The target was an S1 RNA binding family protein from Amycolatopsis thermoflava, possibly a single domain of it, and the binder was an antibody Fv.

Target sequence: MSQYQVSQAVWRDFLAQHADGGVIAATVTRVLPFGALVELPPGVPGLLSRPAWTAEAEAGERVEVRIASLDVENRRVSVVPA

Starting design: VH: EVQLQESGAELMKPGASVKISCKATGYTLTDAAMEWIKQRPGHSLEWIGEIFPRKGKTYYNEKVKGKVTFTADASSNTAYMQLSSLTSEDSAVYYCARREAGPSYWGQGTTLTVSS VL: DIELTQSPATLSVTPGDSVSLSCRASQSVGANLHWYQQKSHESPRLLIKYAKQLMSGIPSRFSGSGSGTDFTLSINSVETEDFGVYFCQQAGSKSSTFGGGTKLDIK

The two are predicted to dock like this:
């Protein structure tokens, strides 16, 4: 994953906003062979693994995801389809 | 620097069609969605729809069904909006906007005047 | 559809006054609320993204607050270049929605 590391303030806001878990509307920022890079409000980068979908995927597309894991050191997440 | 340069002002007669262009520089058109927004004088901004330029998938506001067509040309890095069957209600400024995650980044606008 | 209601419609102030502009969403938009300034005959200029994040190059007298349904744009000590119309936008769903705008006028 080759996205900017977000500020500590953005990361804390993200964690507070999504503390309960659930479905998040993310935006595709780059289509990859095995899925996509996405951005979750308020600006946290994520990696979506979804290989069969990528032939039809578009940058800018909204996708519904759930957080699968947190990378606290790099302030990013992995996500799965909701 | 990202820039969206729209085509110049248009003066059109009712019933005609017009095609407004939006040339992107500073990024590859297929890397982001392109939105189109209408603003009539004294009115708020009205989202018309968007195109995903890589495969040409489009979504339109139901209010403009049948009136508007979006296209994109990757070789010229340019998006287009065509308006058909023009009426005075189509007189407005039309913006293209590059949509990243969250907010939109806007072109300068194209003024369309429809007058008999 | 998510509706955004901005108030007041017009706000008349003297340079140096501090003001707050309201944007209320008909249902929660989380942090997916953005603020724009539009001066006469210009395209909207992004001021604040995700409710609170001031864009580079925007003066620090601008700030944003709120989440969910109630959002505020604040301007401390209004300057003459700040007069114009301010719009909020929600962009978290498939379609974008804009508020009706607040016109900031000189008193």

The site on the target mixed acidic side chains (D13, E39, E58, E61) with a proline pair (P41, P42), a glycine (G60) and a basic residue (R62). Numbering here runs sequentially along each chain and follows no antibody scheme. Nothing was measured in a lab: every structure and outcome was computed.

## Variant 1: heavy-chain G56Q/K57I

When the binder underwent heavy-chain G56Q/K57I, its complex was predicted to form far less readily. In the starting design, which served as the current lead, CDR-H2 residue G56 grazed target E58, and K57 formed a salt bridge with target E61. The variant could not be placed reliably. Isoleucine cannot pair with a carboxylate, and glutamine may have strained the loop, so either could have been responsible.

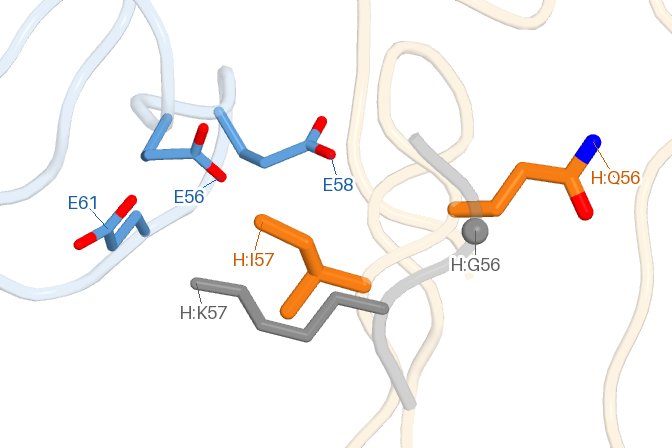
Heavy-chain G56Q/K57I laid onto the earlier pose, with old side chains gray, new ones orange and target E56, E58 and E61 blue. The close-ups each come from a single predicted structure, whose polar contacts are dashed; only those that persist from model to model count as bonds in the text.

## Variant 2: heavy-chain K57L/R99K

Introducing heavy-chain K57L/R99K sharply lowered predicted affinity. R99, in CDR-H3, had hydrogen-bonded to the backbone of target G60 and lain against target R62 despite their like charges. No dependable pose emerged. Lysine lacks arginine's flat guanidinium group, which may have mattered, but K57L also removed the partner of target E61.

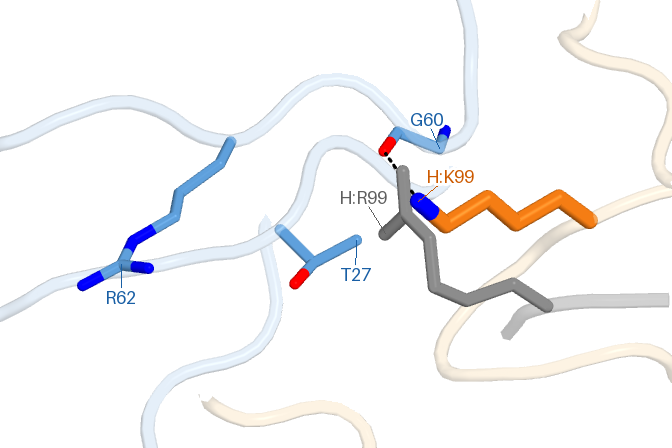
Heavy-chain R99K with target T27, G60 and R62.

## Variant 3: heavy-chain P53V

When it came to heavy-chain P53V, modelled binding got much worse. This CDR-H2 proline had only brushed target E58, whereas valine made a backbone hydrogen bond to it. However, heavy-chain K55 took over target E61 from K57, and heavy-chain A101 left target T27 and E39. The rigid proline may have held the loop in a more suitable shape.

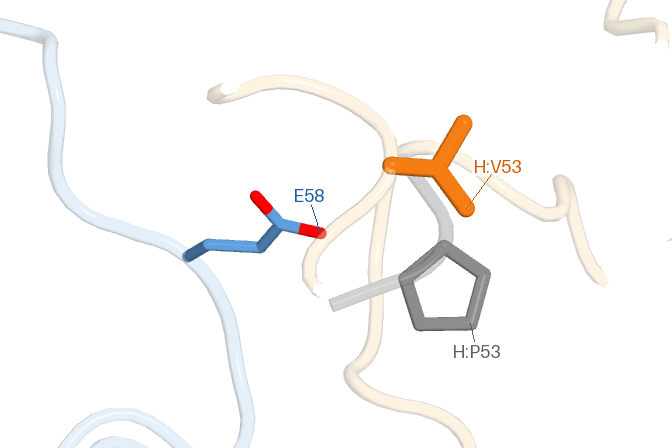
Heavy-chain P53V with target E58.

## Variant 4: heavy-chain G56A, light-chain K52R

The predicted binding verdict on heavy-chain G56A with light-chain K52R: worsened. In CDR-L2, arginine turned a glancing contact with target D13 into a salt bridge. The alanine made no lasting contact, and light-chain N32 came away from target P41. A new charge pair thus did not guarantee a better design.

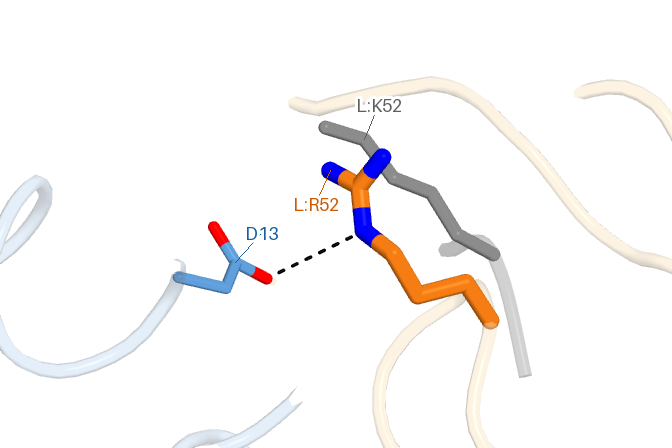
Light-chain K52R with target D13.

## Variant 5: heavy-chain T30Y/G56L

With heavy-chain T30Y/G56L introduced, what we saw was much looser predicted binding. In CDR-H1, tyrosine lost threonine's faint contact with target A59, while the leucine only skimmed target E58, as glycine had. Heavy-chain A101 also left target T27 and E39. Glycine allows backbone angles that other residues resist, which might explain the setbacks involving G56, although it was never changed alone.

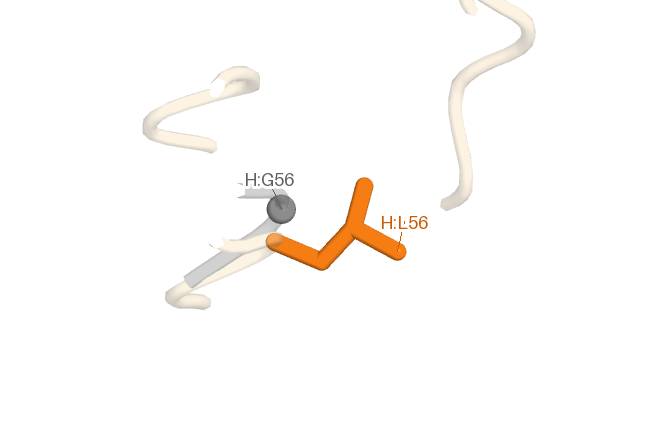
Heavy-chain G56L, with no target residue near enough to draw.

## Variant 6: light-chain Y50I

Once the binder underwent light-chain Y50I, the complex was expected to form far less readily. This CDR-L2 tyrosine had hydrogen-bonded to target E39 and rested against target P41 and P42. Isoleucine yielded no trustworthy pose. Aromatic rings stack well on prolines, and a hydroxyl can donate to a carboxylate, so isoleucine probably failed at both jobs.

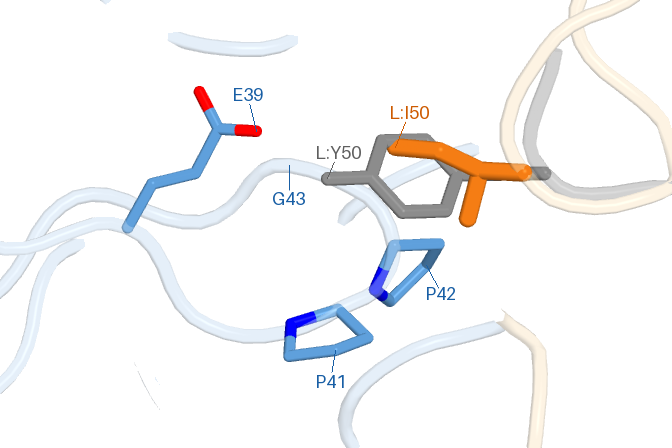
Light-chain Y50I laid onto the earlier pose, with target E39, P41, P42 and G43.

## Variant 7: heavy-chain R99Y/E100S

Introducing heavy-chain R99Y/E100S greatly reduced computed affinity. The binder's placement became uncertain. E100 had made no persistent target contact, so losing the hold of R99 on target G60 and R62 was the likelier cause, though E100 could have helped shape CDR-H3.

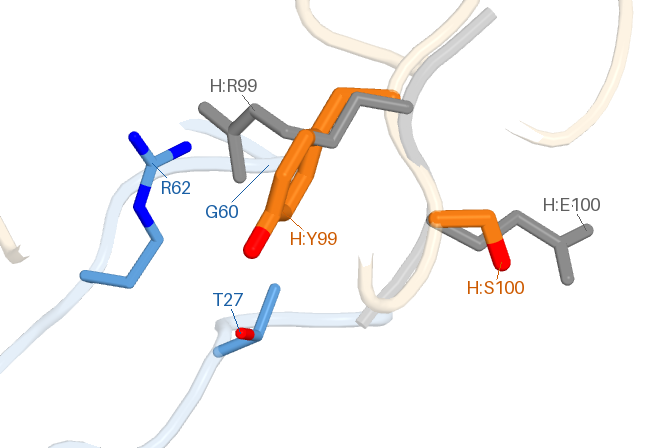
Heavy-chain R99Y/E100S with target T27, G60 and R62.

## Variant 8: heavy-chain A33N

As for heavy-chain A33N, predicted binding got far worse. This CDR-H1 alanine had sat just within reach of target A59 and G60, and the variant had no reliable pose. A larger, polar side chain may not have fitted so near the target's backbone.

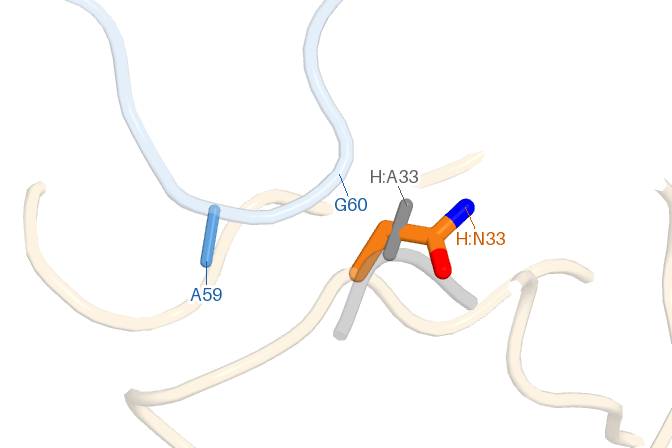
Heavy-chain A33N with target A59 and G60.

## Variant 9: heavy-chain F52L, light-chain S96L

The modelled binding verdict on heavy-chain F52L with light-chain S96L: improved, making this the current lead. The CDR-H2 leucine kept phenylalanine's contacts with target E58, G60 and E61. In CDR-L3, where serine had made no stable contact, L96 lay against target R62, whose long aliphatic stem suits a nonpolar neighbour.

Target R62 also gained a salt bridge with heavy-chain E50 and traded a hydrogen bond with the backbone of light-chain A91 for one with that of K94. Enclosing this arginine plausibly outweighed heavy-chain A101 losing its contacts, but neither substitution was tested alone.

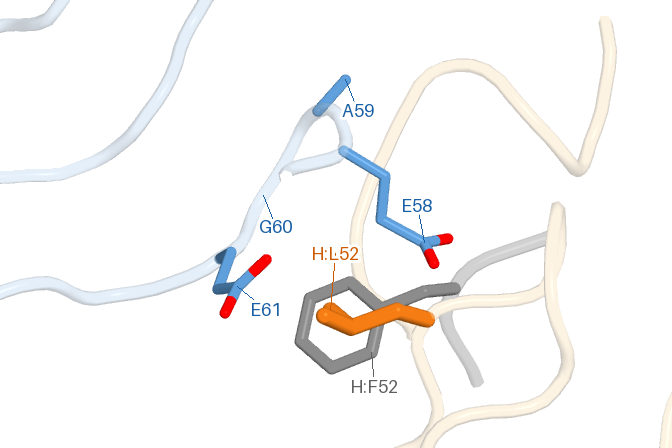
Heavy-chain F52L with target E58, A59, G60 and E61.

## Variant 10: heavy-chain Y59I, light-chain G30E

With heavy-chain Y59I and light-chain G30E, we saw roughly steady predicted binding, and neither was kept. Heavy-chain position 59 swapped a marginal contact with target E61 for one with R62. In CDR-L1, glutamate hydrogen-bonded to target Q17, which glycine had merely grazed. Such bonds compete with water, perhaps explaining the lack of gain.

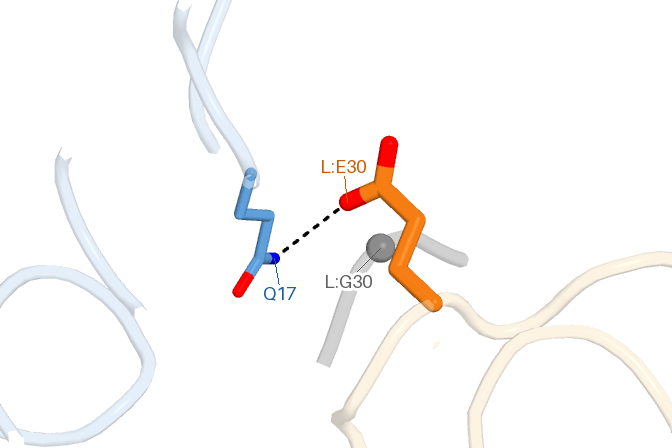
Light-chain G30E with target Q17.

## Variant 11: heavy-chain R54N/R99E

After the binder underwent heavy-chain R54N/R99E, its complex was predicted to form much less readily. R54 had bonded to target E58 through its backbone, which asparagine could in principle also do. Glutamate at 99 offered target R62 an opposite charge, yet no credible pose resulted. It cannot donate a hydrogen bond to the backbone of target G60, which may have mattered more than charge.

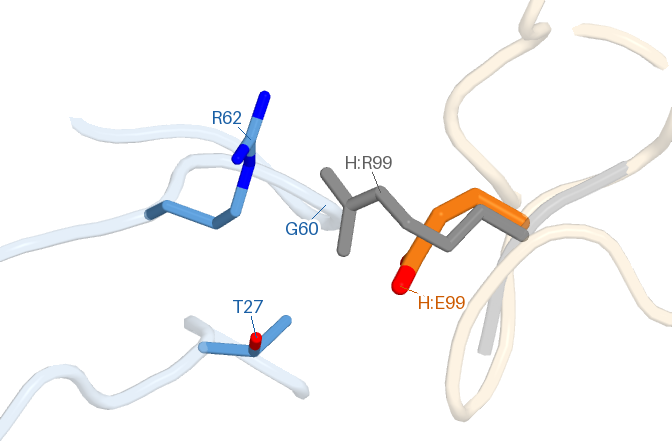
Heavy-chain R99E laid onto the earlier pose, with target T27, G60 and R62.

## Variant 12: light-chain N32R

Introducing light-chain N32R lowered predicted affinity. The CDR-L1 arginine kept asparagine's contact with target P41 and reached the backbone of target A25 with a hydrogen bond. Meanwhile, target R62 lost contacts with heavy-chain R99 and light-chain S93, and the current lead's salt bridge between light-chain K52 and target D13 broke. The longer side chain may have nudged the interface out of register.

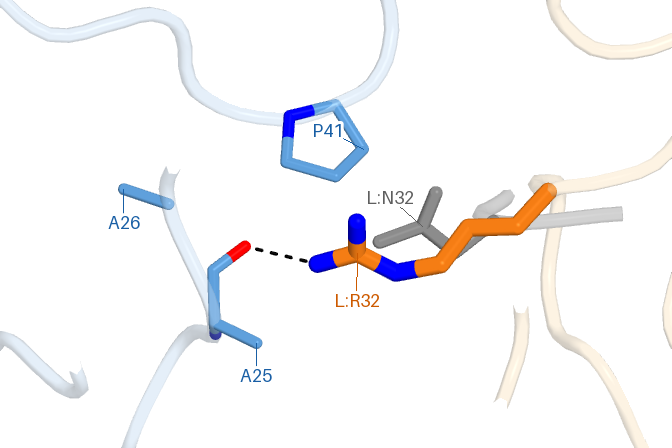
Light-chain N32R with target A25, A26 and P41.

## Variant 13: light-chain A31L

When it came to light-chain A31L, computed binding got better, and the variant became the current lead. Alanine had made a backbone hydrogen bond to target Q17, whereas leucine nestled against target D13, Q17 and P42. It probably filled space between the target's helix and proline loop, though light-chain Y50 lost touch with target G43.

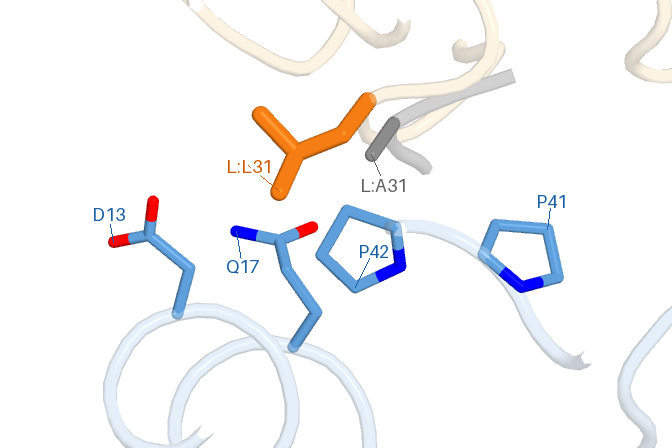
Light-chain A31L with target D13, Q17, P41 and P42.

## Variant 14: heavy-chain L52F, light-chain L31K

The predicted binding verdict on heavy-chain L52F with light-chain L31K: greatly worsened. Both leucines had lain against the target, and the variant could not be positioned with confidence. Since phenylalanine had fitted in the starting design, suspicion fell more on a charged lysine beside target P42, even with D13 nearby, but the two effects were not separated.

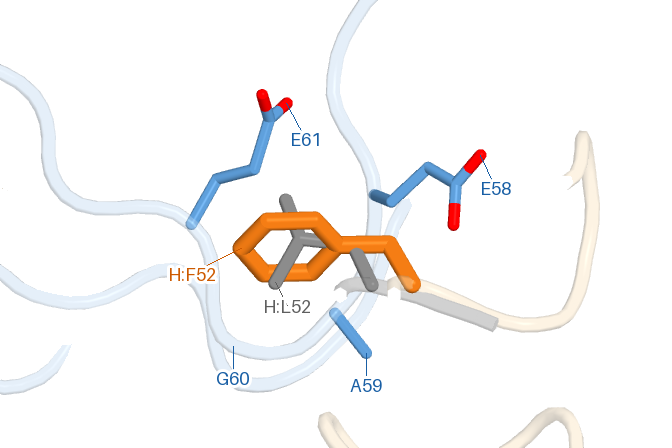
Heavy-chain L52F with target E58, A59, G60 and E61.

## Variant 15: heavy-chain L29I

With heavy-chain L29I, what we saw was essentially unchanged modelled binding, and the current lead stayed. Neither residue made sustained contact with the target, so a neutral result was consistent with this conservative CDR-H1 substitution.

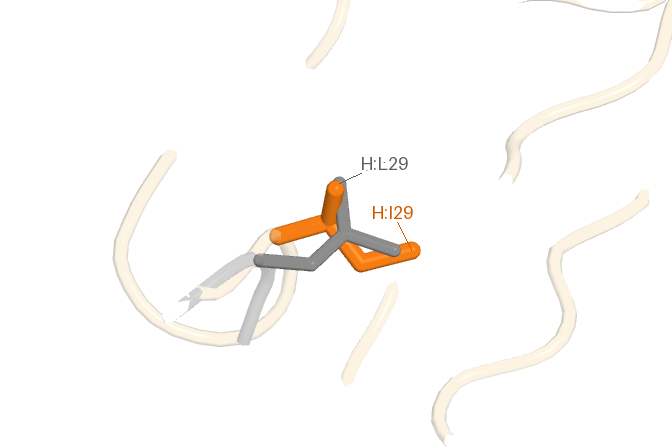
Heavy-chain L29I, with no target residue near enough to draw.

## Variant 16: heavy-chain P103I, light-chain G92N

When the binder underwent heavy-chain P103I and light-chain G92N, its complex was predicted to form more readily, and both entered the current lead. Position 103 in CDR-H3 had no stable target contact before or after. In CDR-L3, asparagine just reached target A25, and light-chain Y50 regained target G43. These small changes did not clearly explain the gain.

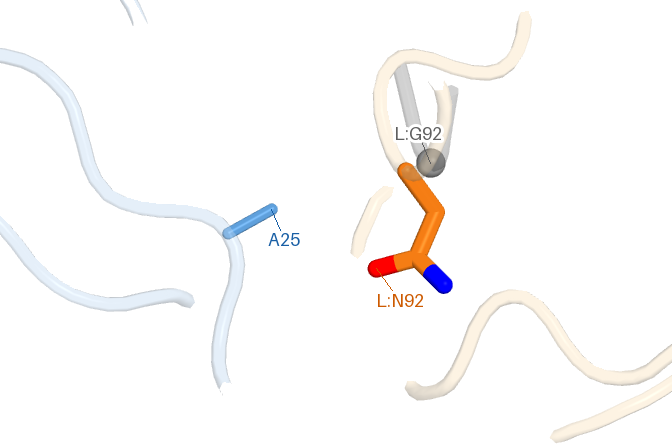
Light-chain G92N with target A25.

## Variant 17: heavy-chain L52Y, light-chain Y50A

Introducing heavy-chain L52Y with light-chain Y50A steeply lowered expected affinity. The new tyrosine covered target E58, G60 and E61, as leucine had. Alanine kept only target P42, giving up the hydrogen bond to E39 and the packing against E39, P41 and G43. Light-chain Q53 also lost its bond to the backbone of target P42. Given the result for Y50I, removing the light-chain tyrosine was the likelier cause.

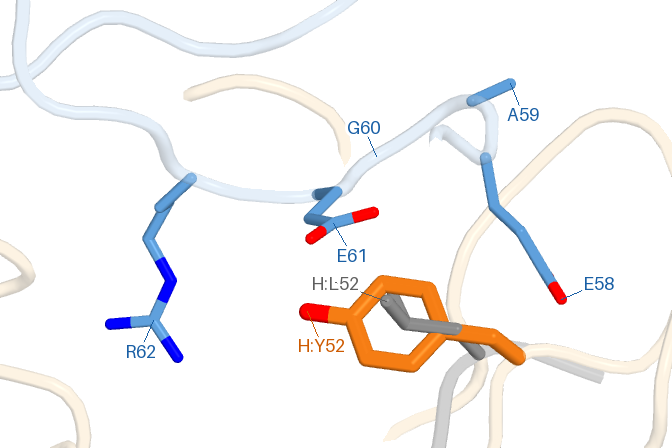
Heavy-chain L52Y with target E58, A59, G60, E61 and R62.

## What the predictions favored

Variant 16 was the best overall, with far better predicted binding than the start. It carried heavy-chain F52L/P103I and light-chain A31L/G92N/S96L.

Final design: VH: EVQLQESGAELMKPGASVKISCKATGYTLTDAAMEWIKQRPGHSLEWIGEILPRKGKTYYNEKVKGKVTFTADASSNTAYMQLSSLTSEDSAVYYCARREAGISYWGQGTTLTVSS VL: DIELTQSPATLSVTPGDSVSLSCRASQSVGLNLHWYQQKSHESPRLLIKYAKQLMSGIPSRFSGSGSGTDFTLSINSVETEDFGVYFCQQANSKSLTFGGGTKLDIK

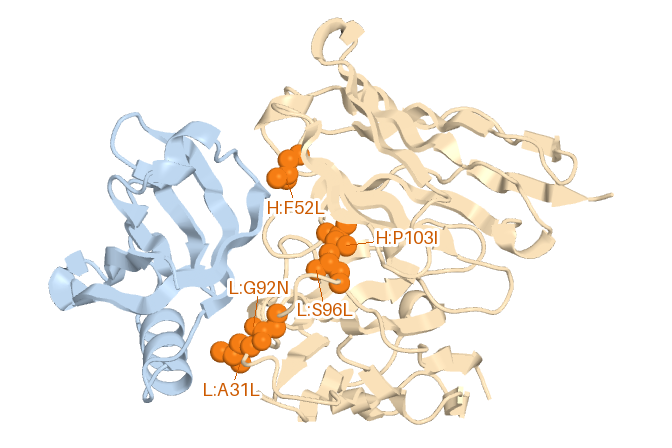
The whole final complex, with the target pale blue, the binder pale orange and side chains that differ from the start as orange spheres.

Along target E58 to R62, the predictions favored a heavy chain with leucine at 52 for packing, lysine at 57 to pair with E61, and arginine at 99 to bond to the G60 backbone, while the backbone at 54 and 55 held E58. The better designs surrounded target R62 with an acid at heavy-chain 50, a leucine at light-chain 96 and the backbone of light-chain 93 and 94.

Around target E39 and the proline pair, they favored a light chain with tyrosine at 50, a nonpolar leucine at 31 and polar amides at 32 and 53, with lysine at 52 pairing with target D13. Heavy-chain I103 and light-chain N92 were favored as a pair, for unclear reasons.

The predictions argued against replacing light-chain Y50 or heavy-chain P53, and against the larger side chains tried at heavy-chain 33 and light-chain 32. Changes to heavy-chain G56, K57 and R99 also fared poorly, though always alongside another substitution. A new hydrogen bond or salt bridge was not enough by itself, and was best judged together with the contacts lost elsewhere.